# Fitting a nanobody to a Halomicrobium blue copper domain

The site on this blue (type 1) copper domain protein from Halomicrobium posed a problem of mixed chemistry. Its strands, loops and short helix placed nonpolar side chains next to carboxylates and hydroxyls. Covering such a surface shields nonpolar groups from water, but it also strips water from polar groups, which then need new partners.

Target sequence: MLGTGVLGGCLSDSRDRTIAVGPGHRTVFEPEAVTVPSGATITWVLKSDNHNVVPATVPAGSDWEGTPGRPSITYGSGYSYETTFTISGTYDYFCQPHVDAGMTGSVVVE

Starting nanobody: QVQLQESGGGLVQPGGSLRLSCAASGRTDNVILSSWFRQAPGKEREFVATAAGIKDRTFYADSVQGRFTVSRDNAKNTVYLQMNSLKPEDTAVYYCAIIISAARRGRRLYWGQGTQVTVSS

Folding the sequences together gives this model.
Amino acid sequence: MLGTGVLGGCLSDSRDRTIAVGPGHRTVFEPEAVTVPSGATITWVLKSDNHNVVPATVPAGSDWEGTPGRPSITYGSGYSYETTFTISGTYDYFCQPHVDAGMTGSVVVE
Amino acid sequence: QVQLQESGGGLVQPGGSLRLSCAASGRTDNVILSSWFRQAPGKEREFVATAAGIKDRTFYADSVQGRFTVSRDNAKNTVYLQMNSLKPEDTAVYYCAIIISAARRGRRLYWGQGTQVTVSS
């Protein structure tokens, strides 16, 4: 996305990020870590089956719960989950069925 | 480096209880997950329980929900698995694993050596 800078007119919001979940049937979040400004929207898109996004550690005051339902509930390829982060800090998360593969990620909100 | 050592396994009758411990040594700052897995002979390793963050979130496999409790003592760098109402199907080698966040970039997964739990029928 090409943004027009403030000097050139309206701002483009290039701060939103998309995270692939299980691309190529690999047990990873891709990218594994992102840094975004407060107010950015992060979208997780499942590229294979049997995944979820479960918060491990969140900043004080955050109510982020990750993918809907109990942490044992998983989703399949094509499912999309998004949220907007406002509280600054580090949000660590994991995929519960694939902890043994180290399937974890983080969002750093500035 | 981080080293993990499980203990507390053994032989127990159905309906009995065991408490497993996993003591971590080395550089253990920024642990984000402390997990238990198990593997029975001829079967794939399976998830049992995870303690996430600093004691505020725990997660369990459906097969152990309500019977097992995971906890962490941060002062001792030790994660525990209390196993109640044990069944022959719980017989397995139990492994602890931790995931440590190294600053902003790396994640490191460490495994213990395993401890045998045998539930005789």
């Amino acid at each position: 996305m090409l943004g027009t800078g403030v000097l050139g007119g309206c701002l483009s919001d290039s701060r939103d990020r998309t995270i692939a979940v299980g691309p190529g049937h690999r047990t990873v979040f891709e990218p594994e870590a992102v840094t975004v400004p407060s107010g950015a929207t992060i979208t997780w898109v499942l590229k294979s089956d049997n995944h979820n996004v479960v918060p491990a550690t969140v900043p004080a005051g955050s109510d982020w719960e990750g993918t809907p339902g109990r942490p044992s509930i998983t989703y399949g390829s094509g499912y999309s989950y998004e949220t907007t982060f406002t509280i600054s800090g580090t949000y660590d998360y994991f995929c519960q069925p694939h902890v043994d593969a180290g399937m974890t990620g983080s969002v750093v909100v500035e | 480096q981080v080293q993990l050592q499980e203990s507390g396994g053994g032989l127990v009758q159905p309906g009995g209880s065991l408490r497993l411990s996993c003591a971590a040594s080395g550089r253990t700052d920024n642990v984000i997950l402390s997990s238990w897995f198990r593997q029975a002979p001829g079967k794939e390793r399976e998830f049992v329980a995870t303690a996430a963050g600093i004691k505020d979130r725990t997660f369990y496999a459906d097969s152990v929900q309500g019977r097992f409790t995971v906890s962490r003592d941060n002062a001792k760098n030790t994660v525990y698995l209390q196993m109640n109402s044990l069944k022959p199907e719980d017989t397995a080698v139990y492994y602890c694993a931790i995931i440590i966040s190294a600053a902003r970039r790396g994640r490191r997964l460490y495994w213990g050596q395993g401890t045998q739990v045998t539930v005789s029928s």

Residues are numbered sequentially along each chain, not by an antibody scheme. All structures and binding effects came from computation rather than measurement. Each variant was made by editing the working design, the best binder up to that point, and was compared with it.

## 1. Ile99→Val, Arg107→Tyr, Leu109→Lys

The CDR3 edits Ile99→Val, Arg107→Tyr and Leu109→Lys gave a variant predicted to bind worse, which was dropped. Binder Ile99 had rested against target Thr104, while binder Arg107 had formed a salt bridge with target Asp92 and hydrogen bonds to Thr104 and Gly105. Binder Leu109 had only grazed the target's helix. The variant could not be placed reliably, and no single edit could be blamed.

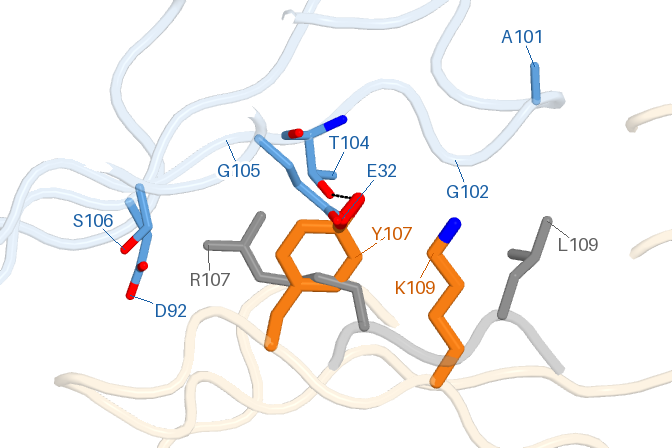
Arg107→Tyr and Leu109→Lys near target Asp92, Gly102 and Thr104, with old side chains gray, new ones orange and target residues blue. Only one of the repeated predictions is pictured each time, with dashes for its possible hydrogen bonds; the text goes by what most predictions agree on, which may be fewer bonds.

## 2. Arg107→His

With Arg107→His alone, the nanobody was predicted to bind far better. Histidine replaced the salt bridge to target Asp92 with a hydrogen bond, kept contact with Thr104 and Gly105, and added hydrogen bonds to target Ser106 and, through its backbone, Glu32. Its compact polar ring may have suited these strands better than a long, flexible cation. Elsewhere, binder Ser101 and Arg104 engaged target Asp92 and Glu110, respectively, while binder Phe47 and Phe59 lost some packing. This became the working design.

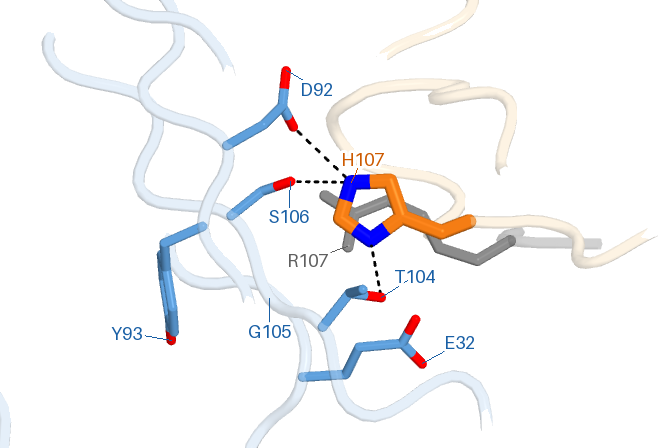
Arg107→His beside target Glu32, Asp92, Thr104 and Ser106.

## 3. Arg57→Ser

The CDR2 edit Arg57→Ser left predicted binding about the same and was not kept. Arginine had donated a hydrogen bond to the backbone of target Pro55, whereas serine made no lasting contact. That bond apparently contributed little.

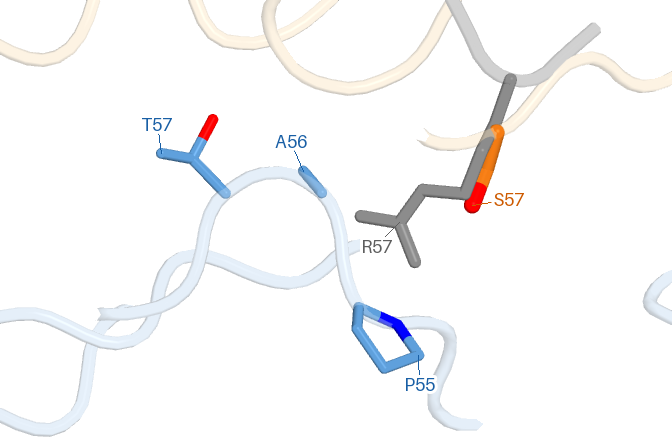
Arg57→Ser near target Pro55, Ala56 and Thr57.

## 4. Ser35→Lys

Ser35→Lys, in CDR1, was predicted to bind far worse. The small serine had lain just within reach of target Val99, and the lysine variant yielded no dependable complex. A long, charged side chain may have found neither room nor solvation beside this nonpolar patch. Serine stayed.

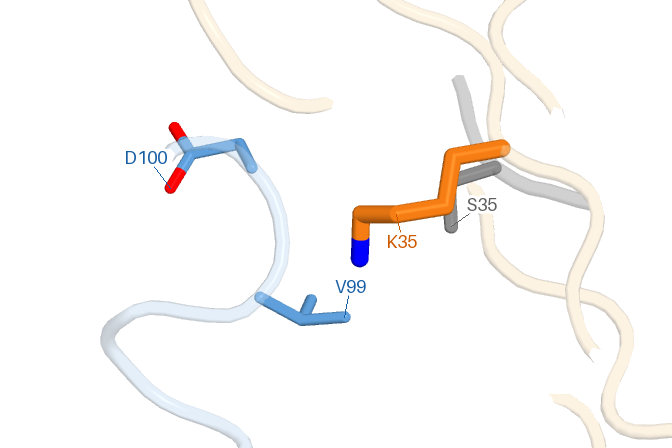
Ser35→Lys near target Val99 and Asp100.

## 5. Ile32→Glu, Leu33→Ile, Ile99→Pro

A variant combining Ile32→Glu, Leu33→Ile and Ile99→Pro was predicted to bind far worse and was discarded. In CDR1, Ile32 had packed against target Ala56 and Asp92, and Leu33 against target Ala56, Phe94 and Val99. In CDR3, Ile99 had covered target Thr104. The new arrangement was uncertain. Repulsion between glutamate and target Asp92, altered side-chain branching and backbone strain from proline were all possible causes.

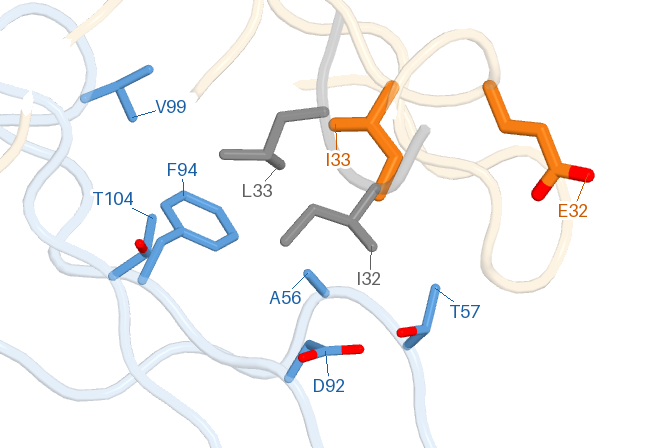
Ile32→Glu and Leu33→Ile near target Ala56, Asp92, Phe94 and Val99, with the variant laid onto the earlier design's pose.

## 6. Val31→Ile, Arg57→Lys, Ala103→Gly

Together, Val31→Ile, Arg57→Lys and Ala103→Gly made little difference to predicted binding. Binder position 31 had no persistent contact in either form. Lysine lacked arginine's bond to target Pro55, glycine gave up faint contacts with target Ala33, Thr90 and Ser106, and binder Ser101 lost its bond to target Asp92. These interactions seemed dispensable, and none of the edits was carried forward.

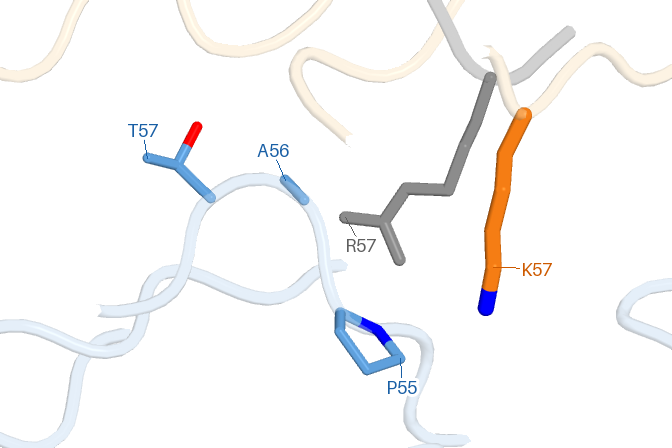
Arg57→Lys near target Pro55, Ala56 and Thr57.

## 7. Ile54→Tyr

The Ile54→Tyr variant was predicted to bind about as well as the working design. This CDR2 isoleucine had only brushed target Thr57. Tyrosine lay against target Pro55, Ala56 and Val58 and hydrogen-bonded with the backbones of Ala56 and Trp64, while binder Lys55 and Arg57 gained salt bridges to target Glu65. The richer contacts did not explain the unchanged outcome, and isoleucine was retained.

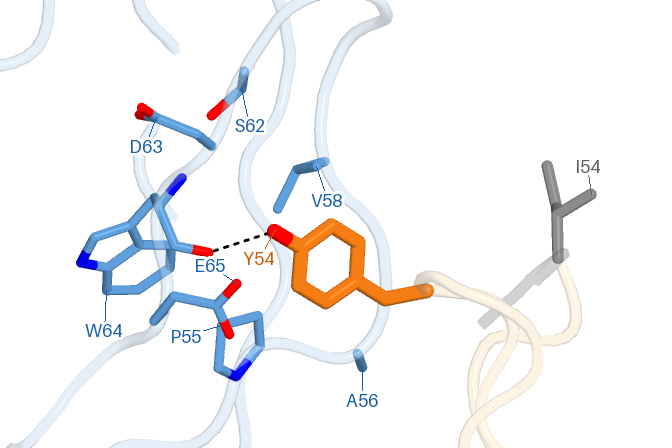
Ile54→Tyr among target Pro55, Ala56, Val58 and Trp64, with the old binder laid onto the new pose.

## 8. Ala52→Val, Gly53→Leu, Ser101→Arg

With Ala52→Val, Gly53→Leu and Ser101→Arg, the nanobody was predicted to bind better. In CDR2, Val52 turned marginal contacts with target Ala56 and Phe94 into packing, and Leu53 rested on target Thr57, whereas glycine had made a backbone hydrogen bond with Ala56. In CDR3, Arg101 replaced serine's hydrogen bond to target Asp92 with a salt bridge and also bonded to target Thr57. Binder Leu109 settled against target Asp100, although binder His107 lost its bonds to target Glu32 and Ser106, and binder Arg104 its salt bridge. This comparison could not apportion credit. All three edits entered the working design.

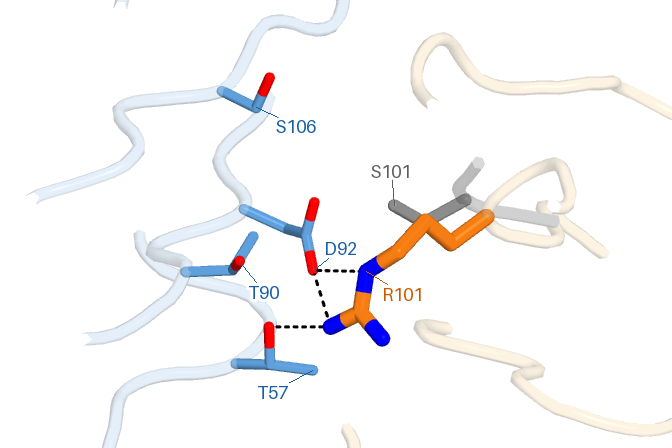
Ser101→Arg beside target Thr57, Thr90 and Asp92.

## 9. Gly106→Arg

Predicted binding was essentially unchanged by Gly106→Arg, so glycine remained. This CDR3 position went from a glancing contact with target Glu32 to a salt bridge. The attraction may only have repaid the cost of desolvating the charges and ordering the arginine.

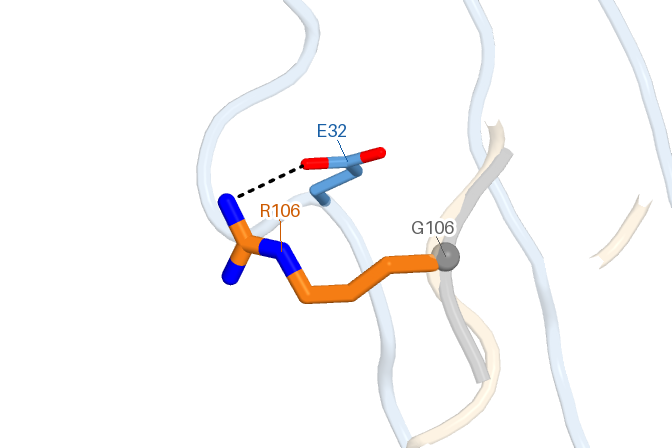
Gly106→Arg beside target Glu32.

## 10. Val52→Arg

Val52→Arg was predicted to bind neither better nor worse. Valine had packed against target Ala56 and Phe94. Arginine kept the Phe94 contact, reached target Val54 and hydrogen-bonded to the Pro55 backbone, while binder Ile54 and Phe59 gained packing. Its hydrocarbon stem plausibly stood in for valine. The edit was not adopted.

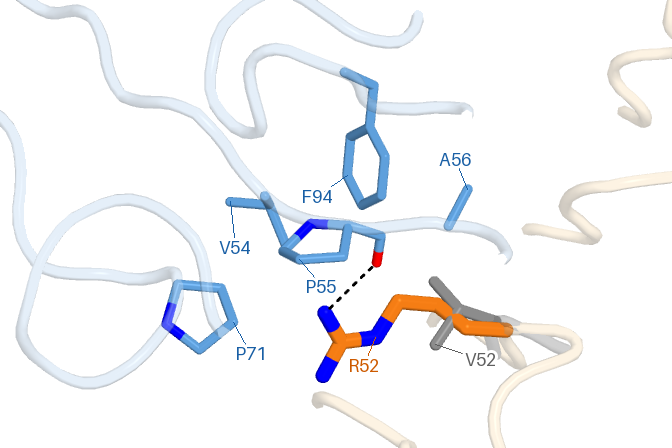
Val52→Arg among target Val54, Pro55, Ala56 and Phe94.

## 11. Ile54→Leu

The isomeric swap Ile54→Leu had no clear effect on predicted binding and was set aside. Both residues packed against target Ala56 and Val58 and paired their backbone with that of Ala56. Leucine also touched target Pro55, without evident benefit.

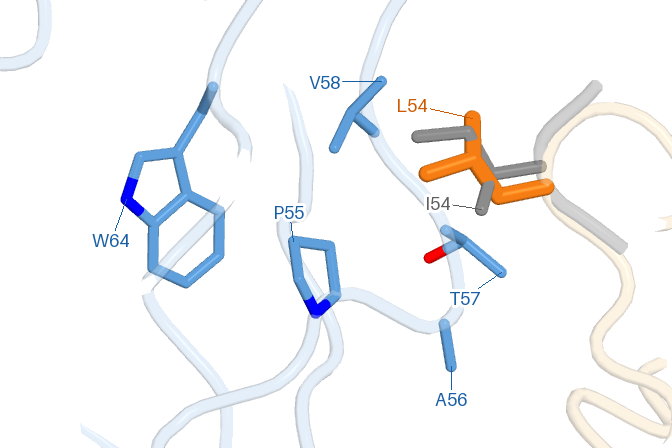
Ile54→Leu beside target Pro55, Ala56 and Val58.

## 12. Gly106→Ile, His107→Thr, Leu109→Val

Combining Gly106→Ile, His107→Thr and Leu109→Val in CDR3 produced a variant predicted to bind far worse. Threonine kept the hydrogen bond to target Thr104 but lost histidine's bond to Asp92 and its packing against Thr104 and Gly105. Valine only grazed target Asp100, isoleucine found no stable partner, and several CDR2 contacts disappeared. Loss of the histidine was a plausible cause, though it was not isolated. The working design stood.

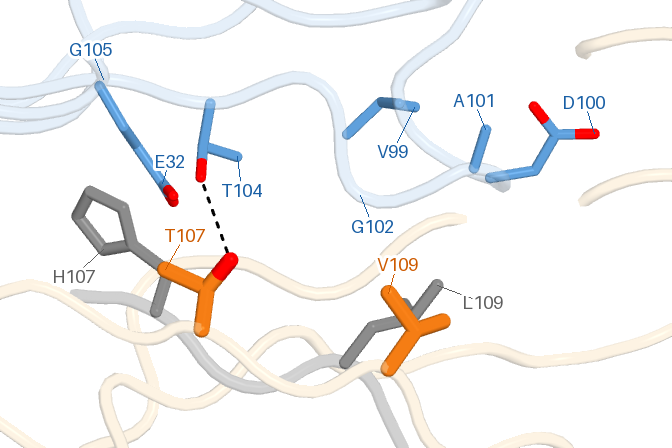
His107→Thr and Leu109→Val near target Asp100, Thr104 and Gly105.

## 13. Arg101→Ser

The reversion Arg101→Ser was predicted to bind worse. Arginine had linked target Thr57 and Asp92 through a hydrogen bond and a salt bridge, whereas serine scarcely reached Asp92. By isolating one edit from variant 8, this result indicated that arginine itself helped, probably through both reach and charge. It was retained.

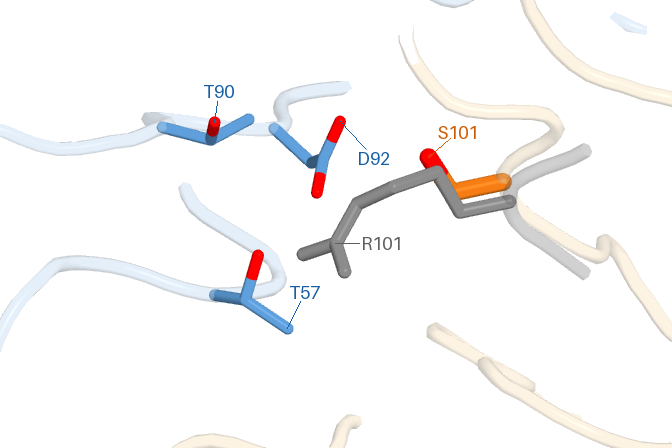
Arg101→Ser near target Thr57, Thr90 and Asp92.

## 14. Ile54→Ala

After Ile54→Ala, the nanobody was predicted to bind better. Alanine preserved the backbone hydrogen bond with target Ala56 and the packing against Ala56 and Val58, and added target Pro55 and Thr57. Since neither tyrosine nor leucine had helped, a small side chain may have let CDR2 sit more snugly along this stretch. The edit joined the working design.

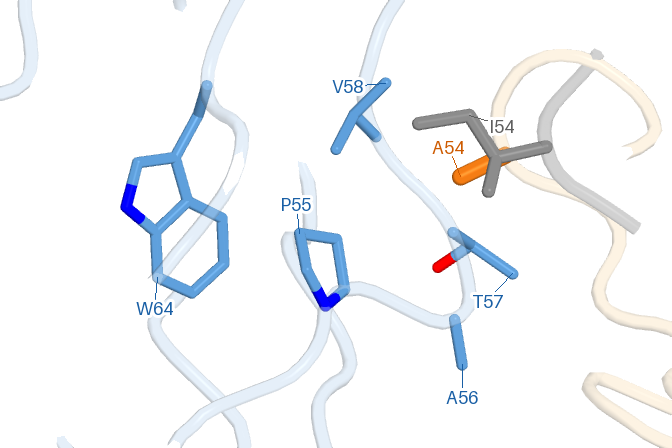
Ile54→Ala beside target Pro55, Ala56, Thr57 and Val58.

## 15. Leu33→Arg

Leu33→Arg was predicted to bind far worse and was rejected. This CDR1 leucine had covered target Phe94 and Val99, and no trustworthy binding geometry emerged with arginine. The edit probably replaced a good hydrophobic fit with a charge that was costly to bury.

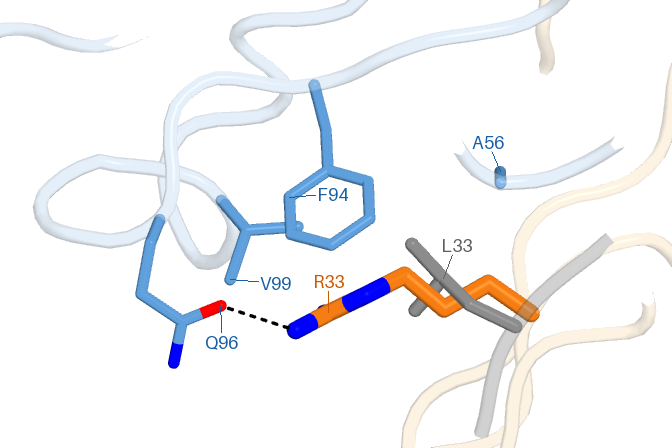
Leu33→Arg near target Phe94, Gln96 and Val99.

## 16. Thr50→Arg

For Thr50→Arg in CDR2, predicted binding stayed about level. Threonine had made only slight contact with target Phe94 and Gln96, whereas arginine packed against target Phe94 and Val99 and hydrogen-bonded to Gln96. However, binder Phe37 lost contact with target Val99, and binder Arg45 lost its salt bridge to target Asp100. Gains and losses may have cancelled, and threonine was kept.

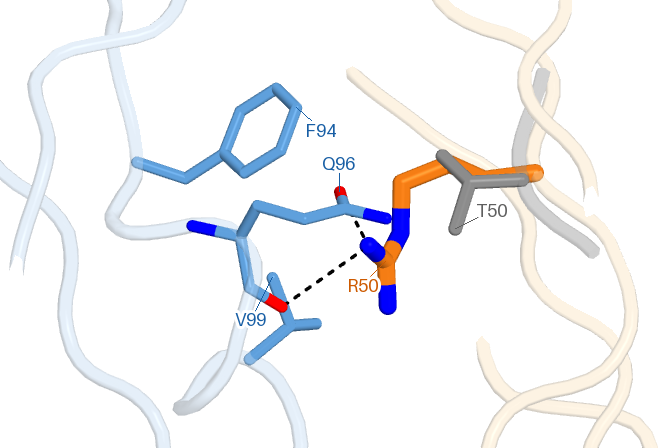
Thr50→Arg beside target Phe94, Gln96 and Val99.

## 17. Phe59→Leu

The CDR2 edit Phe59→Leu yielded a variant predicted to bind worse. The ring had spanned target Pro71, Phe94 and Gln96, but leucine missed Gln96. Binder Leu33 also lost contact with target Val99, while binder Lys55 gained a bond to the backbone of target Ser62. The broader aromatic face probably covered this surface better, and it stayed.

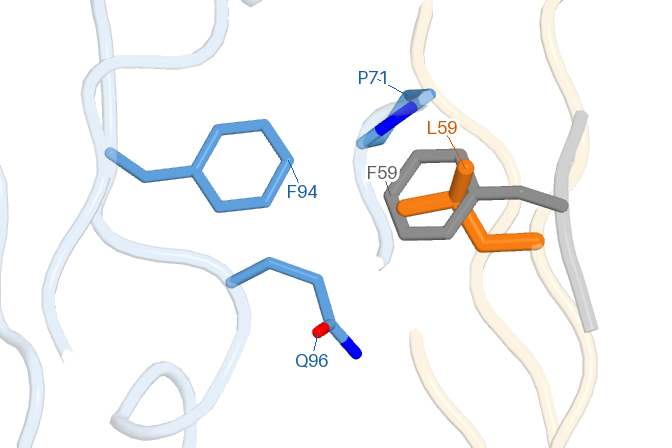
Phe59→Leu beside target Pro71, Phe94 and Gln96.

## 18. Arg105→Asn

With Arg105→Asn, the nanobody was predicted to bind much as before. The CDR3 arginine had lain against target Ala33 and Val108 and hydrogen-bonded to Thr35, while asparagine held no consistent contact. Those interactions appeared to add little, and the edit was not carried forward.

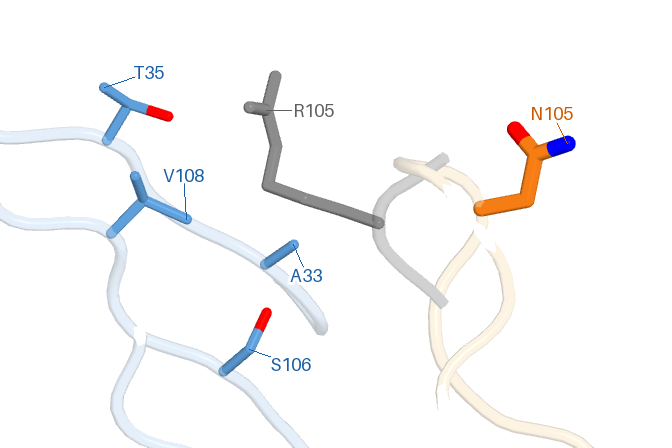
Arg105→Asn near target Ala33, Thr35 and Val108.

## The resulting design and the target's preferences

The best design overall was variant 14, which carried Ala52→Val, Gly53→Leu, Ile54→Ala, Ser101→Arg and Arg107→His. It was predicted to bind far better than the starting nanobody, and its interface was modelled with confidence.

Final sequence: QVQLQESGGGLVQPGGSLRLSCAASGRTDNVILSSWFRQAPGKEREFVATAVLAKDRTFYADSVQGRFTVSRDNAKNTVYLQMNSLKPEDTAVYYCAIIIRAARRGHRLYWGQGTQVTVSS

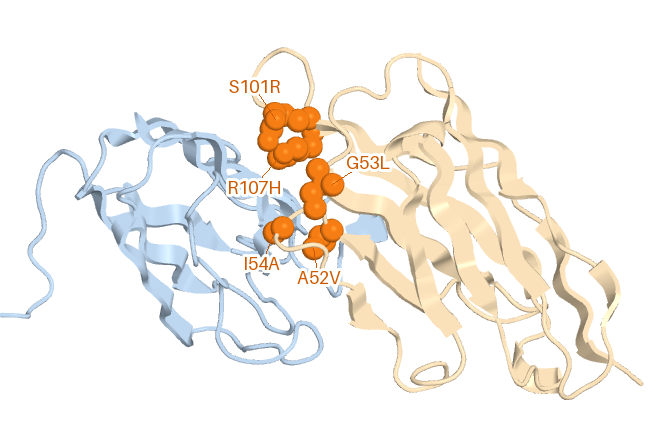
The whole final complex, with the target pale blue, the binder pale orange and side chains that differ from the start as orange spheres.

The predictions favored nonpolar cover around target Phe94 and Val99, with leucine at binder position 33 and an aromatic ring at 59. Alongside these, binder Ile32, Val52 and Ile99 supplied further packing, and framework Phe37, Arg45 and Trp111 met target Asp100. Around target Asp92 and Thr104, the preferred binder residues were polar: a compact histidine at 107 and a long, cationic arginine at 101. Along target Pro55 to Val58, the predictions favored backbone pairing with a small side chain at binder position 54.

They disfavored long cations at binder positions 33 and 35, smaller replacements at 59 and 101, and the combined edits that disturbed binder Ile32, Ile99 or His107. Arginine was tolerated at binder positions 50, 52 and 106, but its extra contacts there brought no predicted gain in binding.